The target was deoxycytidine triphosphate deaminase, an enzyme of nucleotide metabolism. Its site consisted of several beta strands and adjoining loops, faced by a 70-residue minibinder. Every structure and binding change here came from a computational model's assessment of predicted interfaces, with nothing measured.

Target sequence: MAVLGREAILQAIEEGSITVTPFNPERLGPASLDLTLAASFRVFRKVHAVIAVGEHTDYRELTEKIEVPQGQHILIMPGETVLGITQERLRLGPGLCGWLEGRSRFARLGLMVHISAPFMGPGIDSQQVLEMSNFGPAPLAVHPGTAICQFVFQQLQGSESYTGRFAGQTEDSF

Starting binder: MLVNKAIYGPYDSETSEEEIERIYELAKEDLERKLKILEKYKEKGYKVRGEMERKDDGVVIRIFLEKEEN

Backbone model:
């Protein structure tokens, strides 16, 4: 059971065990698929009170949505985190899981694209929310449309389907 | 164009006026720090503009960049 290479990813797309919408074959590398940044972001409220970390804490109550028009950018200042989302909607069949990872060229600028939750289980069907943190010393200009992260697909020994609270998440609902 | 936004809050009816003013000062310091960092954009032909807005439940700061015509 292994990470899917380019040809295995293409075969899985053709067979329907992976669905990528939209799919751009030019973004498919040897062992991963680059995903692109959508235009909607969420900025965090800087709260004066302690936030309880609980099962039902909703990040949407702690953030506010903003739109970055095409051809423009958002600045992530040093020490800031914003939420982004991919343009691509990914669906994984019951025999697959995956990992959302950064690209080294962007990570070396101090940019994270997830904080500690890269894993996507079998049966996901969503656009991918990104936790974009600037750990570097300089402001980072981030543009919608950038191939900001990559997705690694892995065979699952066994099968299971995701039915959690973020199933079907899209740019409009996140 | 709007390029950066930060929201300080929320606060509610139980939040003292003193704490509300402290939150305002934190937002002001953040805006001033960001504008200082962004001075380099002026050298690239951008006009940098900051705004602060008091809302019922918080303070919002916004930073805009505009390309200068020349």
């Amino acid at each position: 059971m292994a990470v899917l290479g380019r040809e295995a990813i293409l075969q899985a797309i053709e067979e329907g065990s992976i669905t990528v919408t939209p799919f751009n074959p030019e973004r498919l590398g040897p062992a991963s698929l680059d995903l692109t940044l959508a235009a909607s972001f969420r900025v965090f409220r800087k709260v004066h009170a302690v936030i309880a970390v609980g099962e039902h804490t909703d990040y949407r109550e702690l953030t506010e949505k903003i739109e970055v028009p095409q051809g423009q950018h958002i600045l992530i200042m040093p020490g800031e985190t914003v939420l982004g989302i991919t343009q691509e909607r990914l669906r994984l069949g019951p025999g697959l899981c995956g990992w959302l990872e950064g690209r080294s060229r962007f990570a070396r600028l101090g940019l994270m694209v997830h904080i500690s939750a890269p894993f996507m289980g079998p049966g996901i069907d969503s656009q991918q929310v990104l936790e974009m943190s600037n750990f570097g010393p300089a402001p980072l200009a981030v543009h919608p449309g950038t191939a900001i992260c990559q997705f690694v697909f892995q065979q699952l020994q066994g099968s299971e389907s995701y039915t959690g609270r973020f199933a079907g998440q899209t740019e409009d609902s996140f | 164009m709007l390029v950066n936004k930060a929201i300080y809050g929320p606060y509610d009816s139980e939040t003292s006026e003193e704490e509300i003013e402290r939150i305002y000062e934190l937002a002001k310091e953040d805006l001033e720090r960001k504008l200082k960092i962004l001075e380099k954009y002026k050298e690239k032909g951008y006009k940098v503009r900051g705004e602060m807005e008091r809302k019922d439940d918080g303070v919002v700061i916004r930073i805009f960049l505009e390309k200068e015509e020349n």

The binder's first strand made backbone hydrogen bonds with the target's Leu75, Lys46 and Val47. Its first helix covered the target's Leu75, Met77 and Pro139 and formed salt bridges with Lys46 and Glu80. Each step was made on the best design so far, the baseline, and compared with it.

The first step changed Lys5 to Met, Arg33 to Ala and Leu38 to Met, and the predicted hold on the target was looser. Binder position 5 traded a salt bridge with the target's Glu64 for contact with Ile66. On the helix, Ala33 lost a glancing contact with the target's Pro78, and Met38 no longer reached its Pro139. A backbone hydrogen bond from binder Gly9 to target Lys46 also went. No single mutation could be blamed.

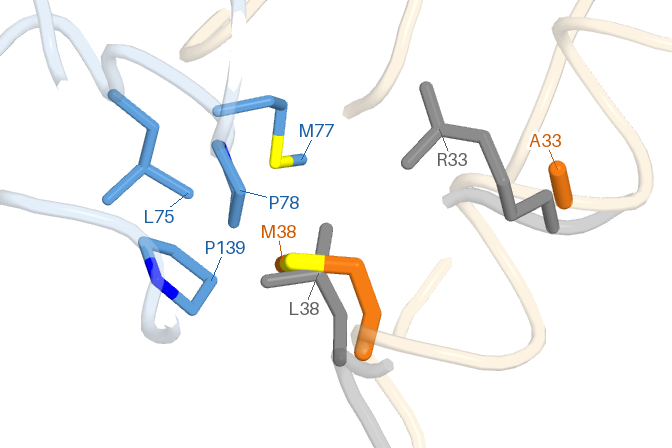
Leu38 to Met and Arg33 to Ala near the target's Leu75, Met77, Pro78 and Pro139, with old side chains gray, new ones orange and target residues blue. In every panel, a dashed line is a polar contact in that particular model; the text counts only contacts that most of the models share.

With Ile7 to Asn installed, the design was predicted to be an inferior binder. Ile7, on the first strand, had rested against the target's Arg45 and Glu64. Asn kept the backbone bond to target Lys46 and added a hydrogen bond to Glu64, but left Arg45. Covering the carbon stems of those charged side chains was probably worth more than the new polar contact.

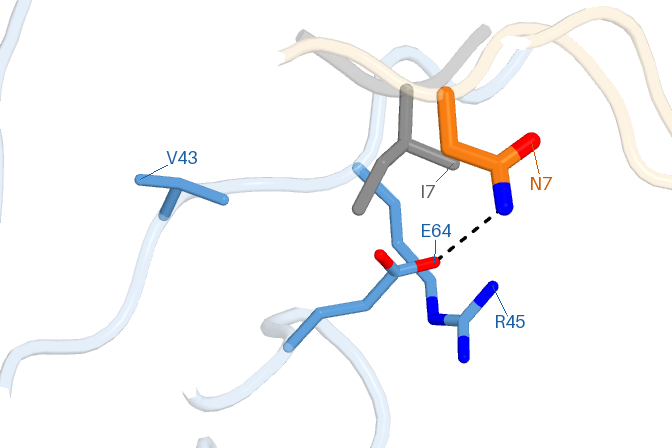
Ile7 to Asn beside the target's Val43, Arg45 and Glu64.

Judged against the baseline, Met1 to Asp with Leu38 to Asn conferred greatly diminished predicted binding. The variant could not be placed reliably on the target. Met1 had lain against the target's Gln72 and His73, and Leu38 against its Leu75, Met77 and Pro139, so either polar replacement could have spoiled useful packing.

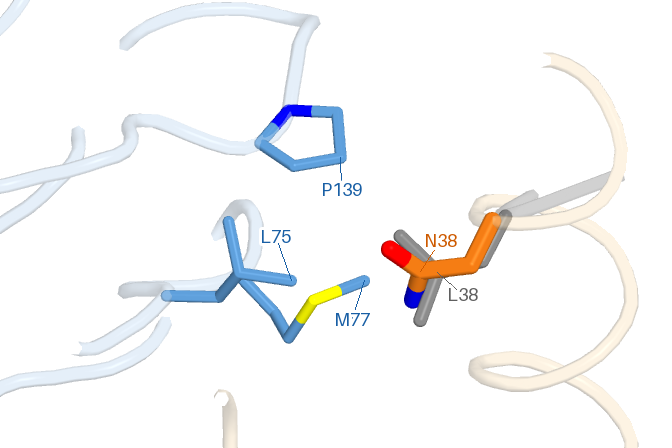
Leu38 to Asn, laid onto the earlier design's pose, with the target's Leu75, Met77 and Pro139.

For Lys5 to Phe plus Ile7 to Tyr, computed binding went down. Phe5 touched the target's Val43, Glu64 and Ile66 but gave up the salt bridge, while Tyr7 kept the partners isoleucine had. The lost charge or the bulk of two rings on one strand may have outweighed the added contact.

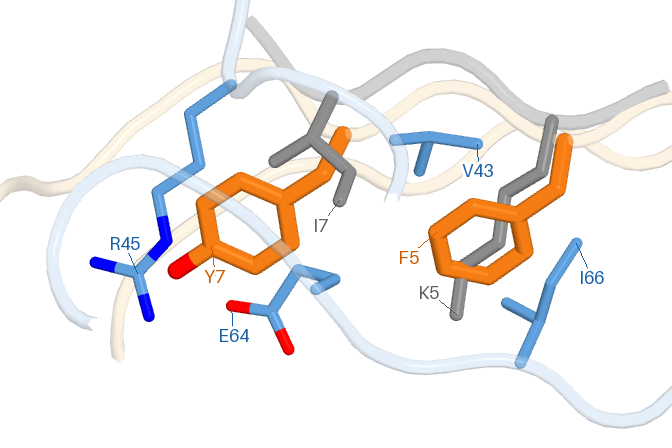
Ile7 to Tyr and Lys5 to Phe with the target's Val43, Arg45, Glu64 and Ile66.

Next came Lys5 to Arg and Tyr8 to Phe, and the modelled hold loosened. Arg5 preserved the salt bridge to the target's Glu64 and reached Ile66, Phe8 stayed against target Lys46, and binder Tyr41 picked up target Ala138. These contacts did not explain the decline.

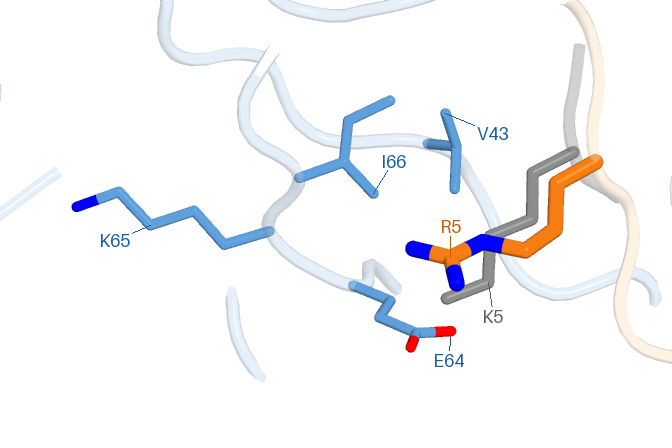
Lys5 to Arg among the target's Val43, Glu64, Lys65 and Ile66.

With Leu38 to Gln alone, the design came out a far inferior binder in the prediction. Again no trustworthy bound arrangement emerged, and this time the helix position was isolated. A polar amide probably could not stand in for leucine on the greasy patch formed by the target's Leu75, Met77 and Pro139, which also fitted the earlier Asn result.

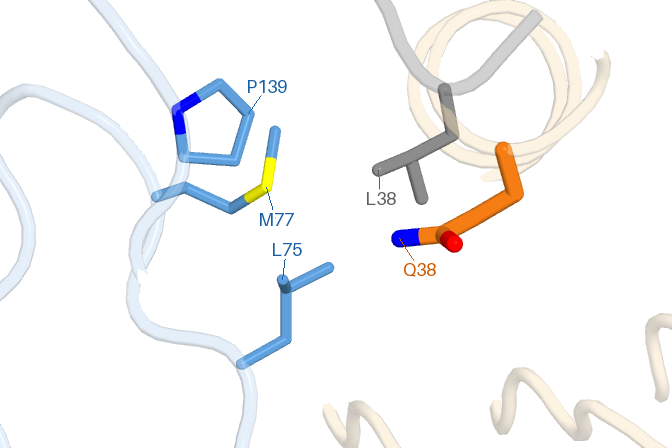
Leu38 to Gln with the target's Leu75, Met77 and Pro139.

Relative to the baseline, Leu2 to Tyr with Gly58 to Lys conferred improved predicted binding. Leu2 had only grazed the target's His73, whereas the tyrosine spread across His73, Leu75, Ala141 and His143. From a binder loop, Lys58 formed a salt bridge with target Glu64, which Lys5 relinquished. The binder's Met1 and Val3 gained backbone hydrogen bonds to target His73, although Val3 lost some packing. The ring, the new charge or both could have helped, and both entered the baseline.

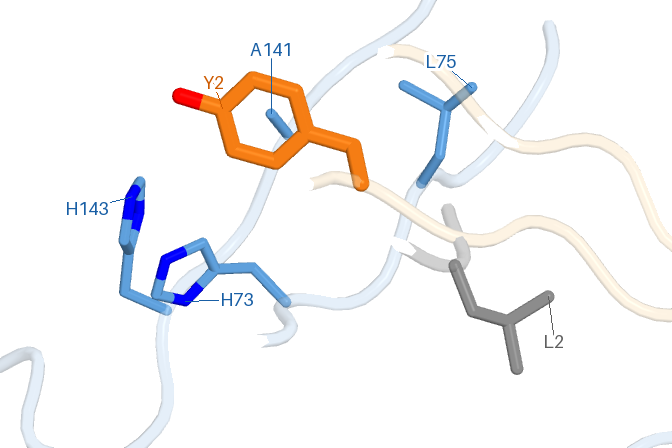
Leu2 to Tyr, with the old binder laid onto the new pose, by the target's His73, Leu75, Ala141 and His143.

On changing Tyr2 to Ile, Asn4 to Trp and Pro10 to Glu, expected binding fell sharply. Ile2 did not reach the target's His143. Trp4 still hydrogen-bonded to target Glu80 but lost asparagine's bond to the Leu75 backbone, and binder Lys34 lost its salt bridge with Glu80. Loop position 10 remained peripheral. The large indole may have disrupted this polar cluster, though it was not tested alone.

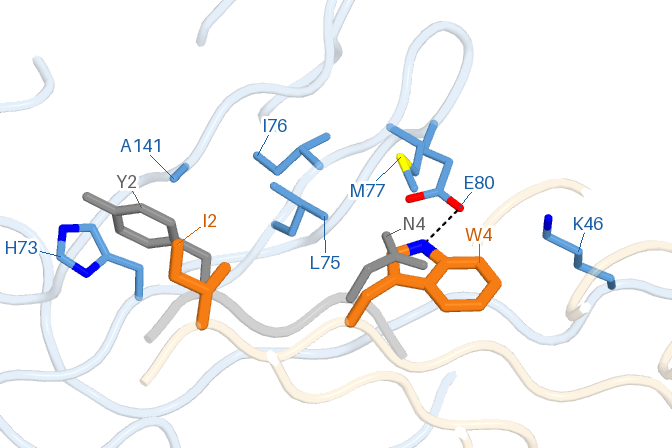
Asn4 to Trp and Tyr2 to Ile with target residues including His73, Leu75, Met77 and Glu80.

The mutation Asp56 to Glu left the predicted hold neither tighter nor looser. Neither acid made lasting contact with the target from this binder loop, so the extra length presumably had nothing to act on. Asp stayed.

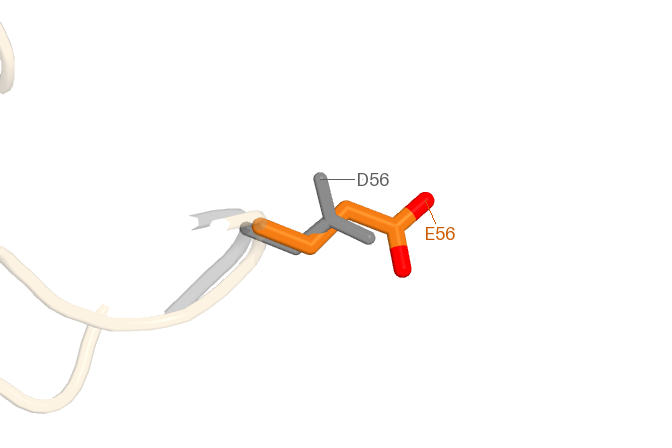
Asp56 to Glu, with no target residue near enough to draw.

Carrying Lys34 to Met, the design was modelled as a much poorer binder. Methionine still leaned on the target's Met77 from the helix but could not form the salt bridge to Glu80, and binder Tyr2 slipped off target His143. The charge pair appeared to matter much more than any relief from removing a positive charge near the target's Lys46.

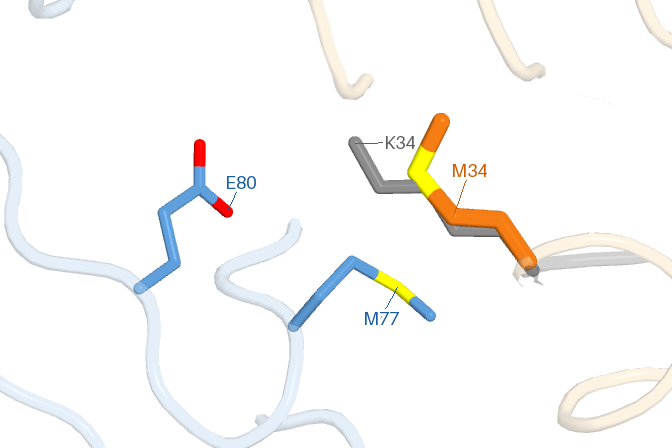
Lys34 to Met beside the target's Met77 and Glu80.

Compared with the baseline, Ile37 to Thr with Lys58 to Ile gave diminished computed binding. Thr37 kept the helix contact with target Met77, though with less nonpolar surface to offer. Ile58 lost the salt bridge to target Glu64 and found no other partner. Either change could have been responsible.

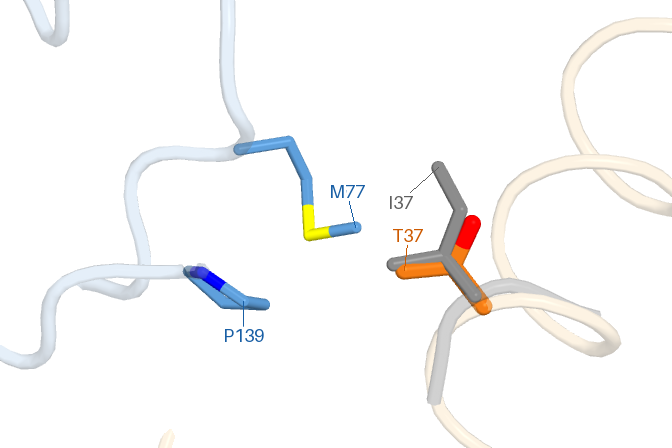
Ile37 to Thr near the target's Met77 and Pro139.

For Tyr8 to Phe by itself, predicted binding stayed put. Either ring lay against the target's Lys46, so the hydroxyl looked dispensable, and binder Tyr2 lost target His143 without evident cost. This cast suspicion on Arg5 in the earlier pairing, although the baseline had since changed. Tyr8 was retained.

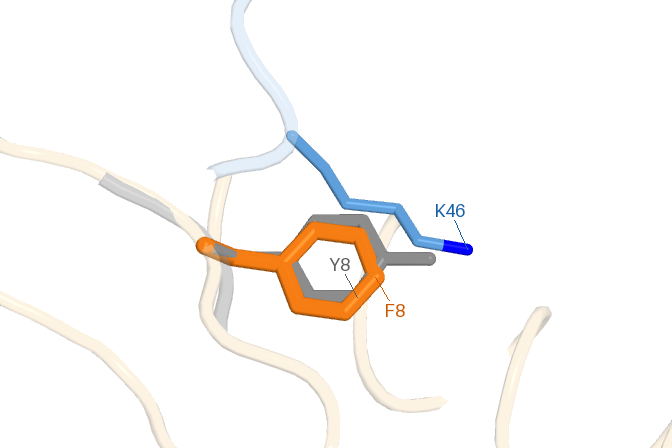
Tyr8 to Phe next to the target's Lys46.

Changing Tyr41 to Leu left the modelled grip about the same. The helix gave up a contact with the target's Pro139, and binder Tyr2 again parted from target His143. Neither contact seemed to contribute much, and the baseline stood.

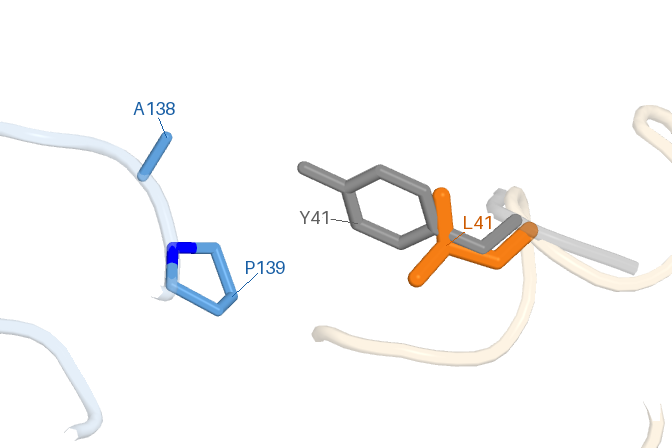
Tyr41 to Leu with the target's Ala138 and Pro139.

With Tyr8 to Phe and Glu39 to Asp installed, the prediction was for an equivalent binder. Phe8 now touched the target's Val47 as well as Lys46, while helix position 39 had no steady partner with either acid. Binder Arg33 came close to the like-charged target Lys46. Any effects were apparently small or offsetting, and neither mutation was kept from this step.

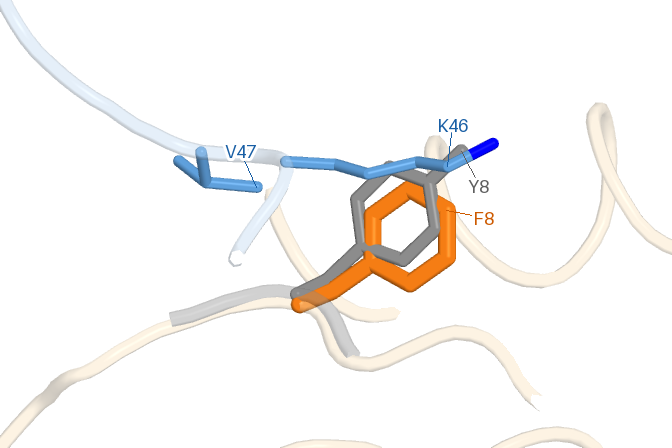
Tyr8 to Phe alongside the target's Lys46 and Val47.

Judged against the baseline, Tyr2 to His conferred essentially no change in predicted binding. Histidine covered the target's His73, Leu75 and Ala141 and hydrogen-bonded to His73, but missed His143. A smaller ring seemed sufficient, though Tyr remained in the baseline.

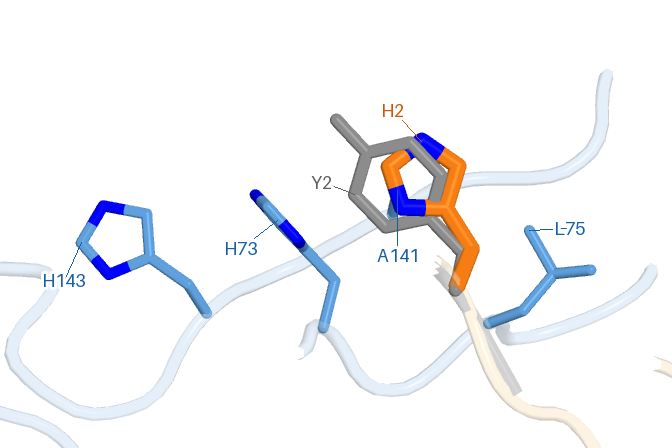
Tyr2 to His with the target's His73, Leu75, Ala141 and His143.

For Val3 to Phe, Lys5 to Ile and Glu39 to Asp together, computed binding went up. Phe3 kept the backbone bonds to the target's His73 and Leu75, Ile5 sat against its Ile66 as lysine had, and Asp39 stayed clear of the interface. Contacts with target His48, Pro139 and His143 were lost elsewhere, so the gain had no obvious structural source. With Lys5 no longer in a salt bridge, a nonpolar, strand-favoring isoleucine may have suited the spot better, but no variant isolated it. All three were carried forward.

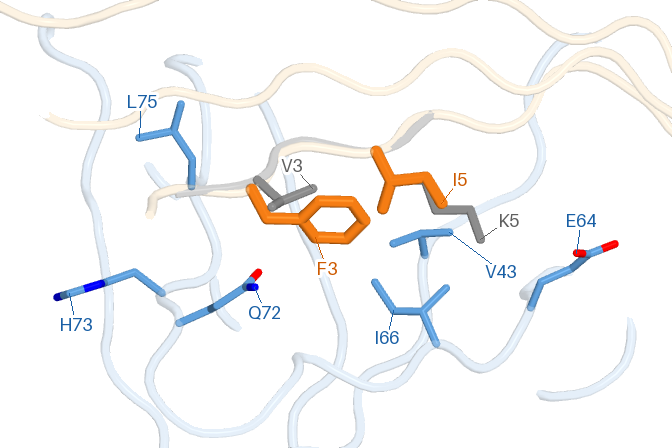
Val3 to Phe and Lys5 to Ile with target residues including Ile66, Gln72, His73 and Leu75.

Then Ile63 went to Ala, and the predicted hold tightened. Neither residue made steady contact with the target from the binder's third strand. However, binder Met1 gained a backbone hydrogen bond to target Gly71, and Phe3 settled against target Gln72 and His73, while Asn4 lost some packing with target Leu75. The smaller side chain may have acted indirectly, letting the first strand seat differently. Ala63 joined the baseline.

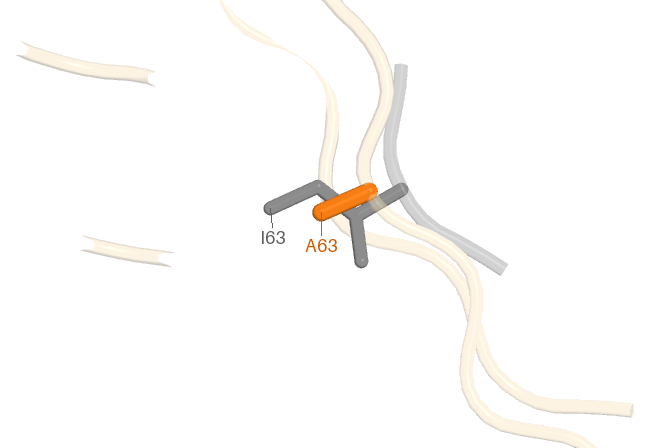
Ile63 to Ala, with no target residue close enough to show.

With Tyr2 to His, Phe3 to Ile and Leu65 to Gly in place, the design was predicted to be an equivalent binder. His2 kept tyrosine's partners, and Ile3 preserved the backbone pairing but lost side-chain contact with target Val68 and His73. Gly65, on the third strand, no longer reached target Leu75, and the bond from Met1 to target Gly71 disappeared. The contacts did not explain why these losses were tolerated, and the baseline was unchanged.

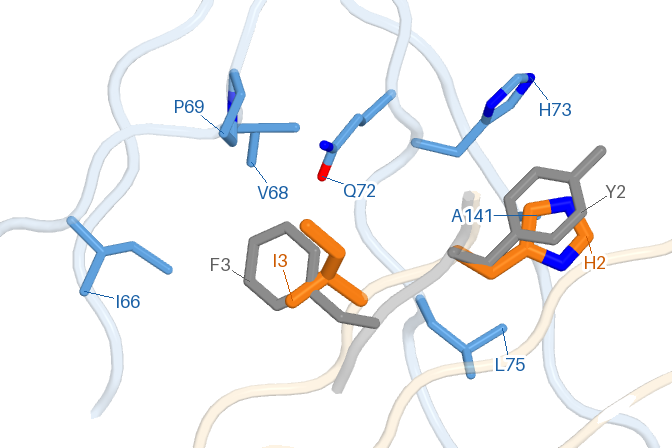
Phe3 to Ile and Tyr2 to His with target residues including Val68, Gln72, His73, Leu75 and Ala141.

The best design overall combined Leu2 to Tyr, Val3 to Phe, Lys5 to Ile, Glu39 to Asp, Gly58 to Lys and Ile63 to Ala. It was predicted to bind far better than the start, with a confidently modelled interface.

Final binder: MYFNIAIYGPYDSETSEEEIERIYELAKEDLERKLKILDKYKEKGYKVRGEMERKDDKVVIRAFLEKEEN

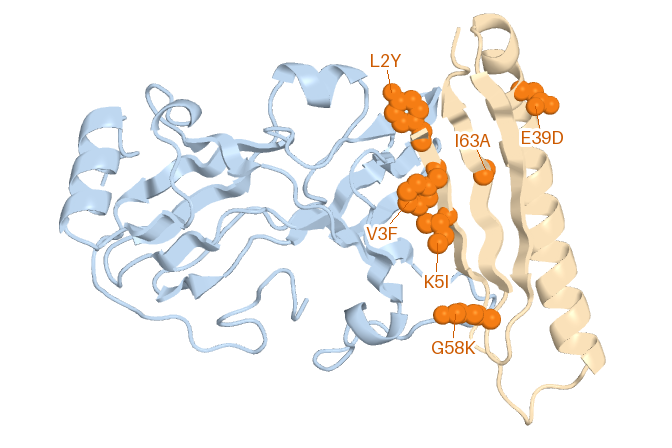
The final complex, with the target pale blue, the binder pale orange and side chains that differ from the start as orange spheres.

Overall, the predictions favored a binder whose first strand paired with the target backbone at His73, Leu75 and Lys46. Along that strand they favored a ring at position 2, Tyr or His, and accepted Phe or Ile at 3 and Tyr or Phe at 8. Ile was preferred at 7, while support for a compact, hydrogen-bonding Asn at 4 and for Ile at 5 came only from combined mutations.

On the helix, the clearest preferences were Leu38 against the target's Leu75, Met77 and Pro139, and Lys34 opposite its Glu80. Less directly, the predictions supported a nonpolar Ile37 and a lysine paired with the target's Glu64, supplied in the end by position 58. Away from the interface, they preferred Ala to Ile at 63. The things to avoid were polar amides at binder positions 7 and 38, loss of the positive charge at 34 and, more tentatively, a bulky ring at 4.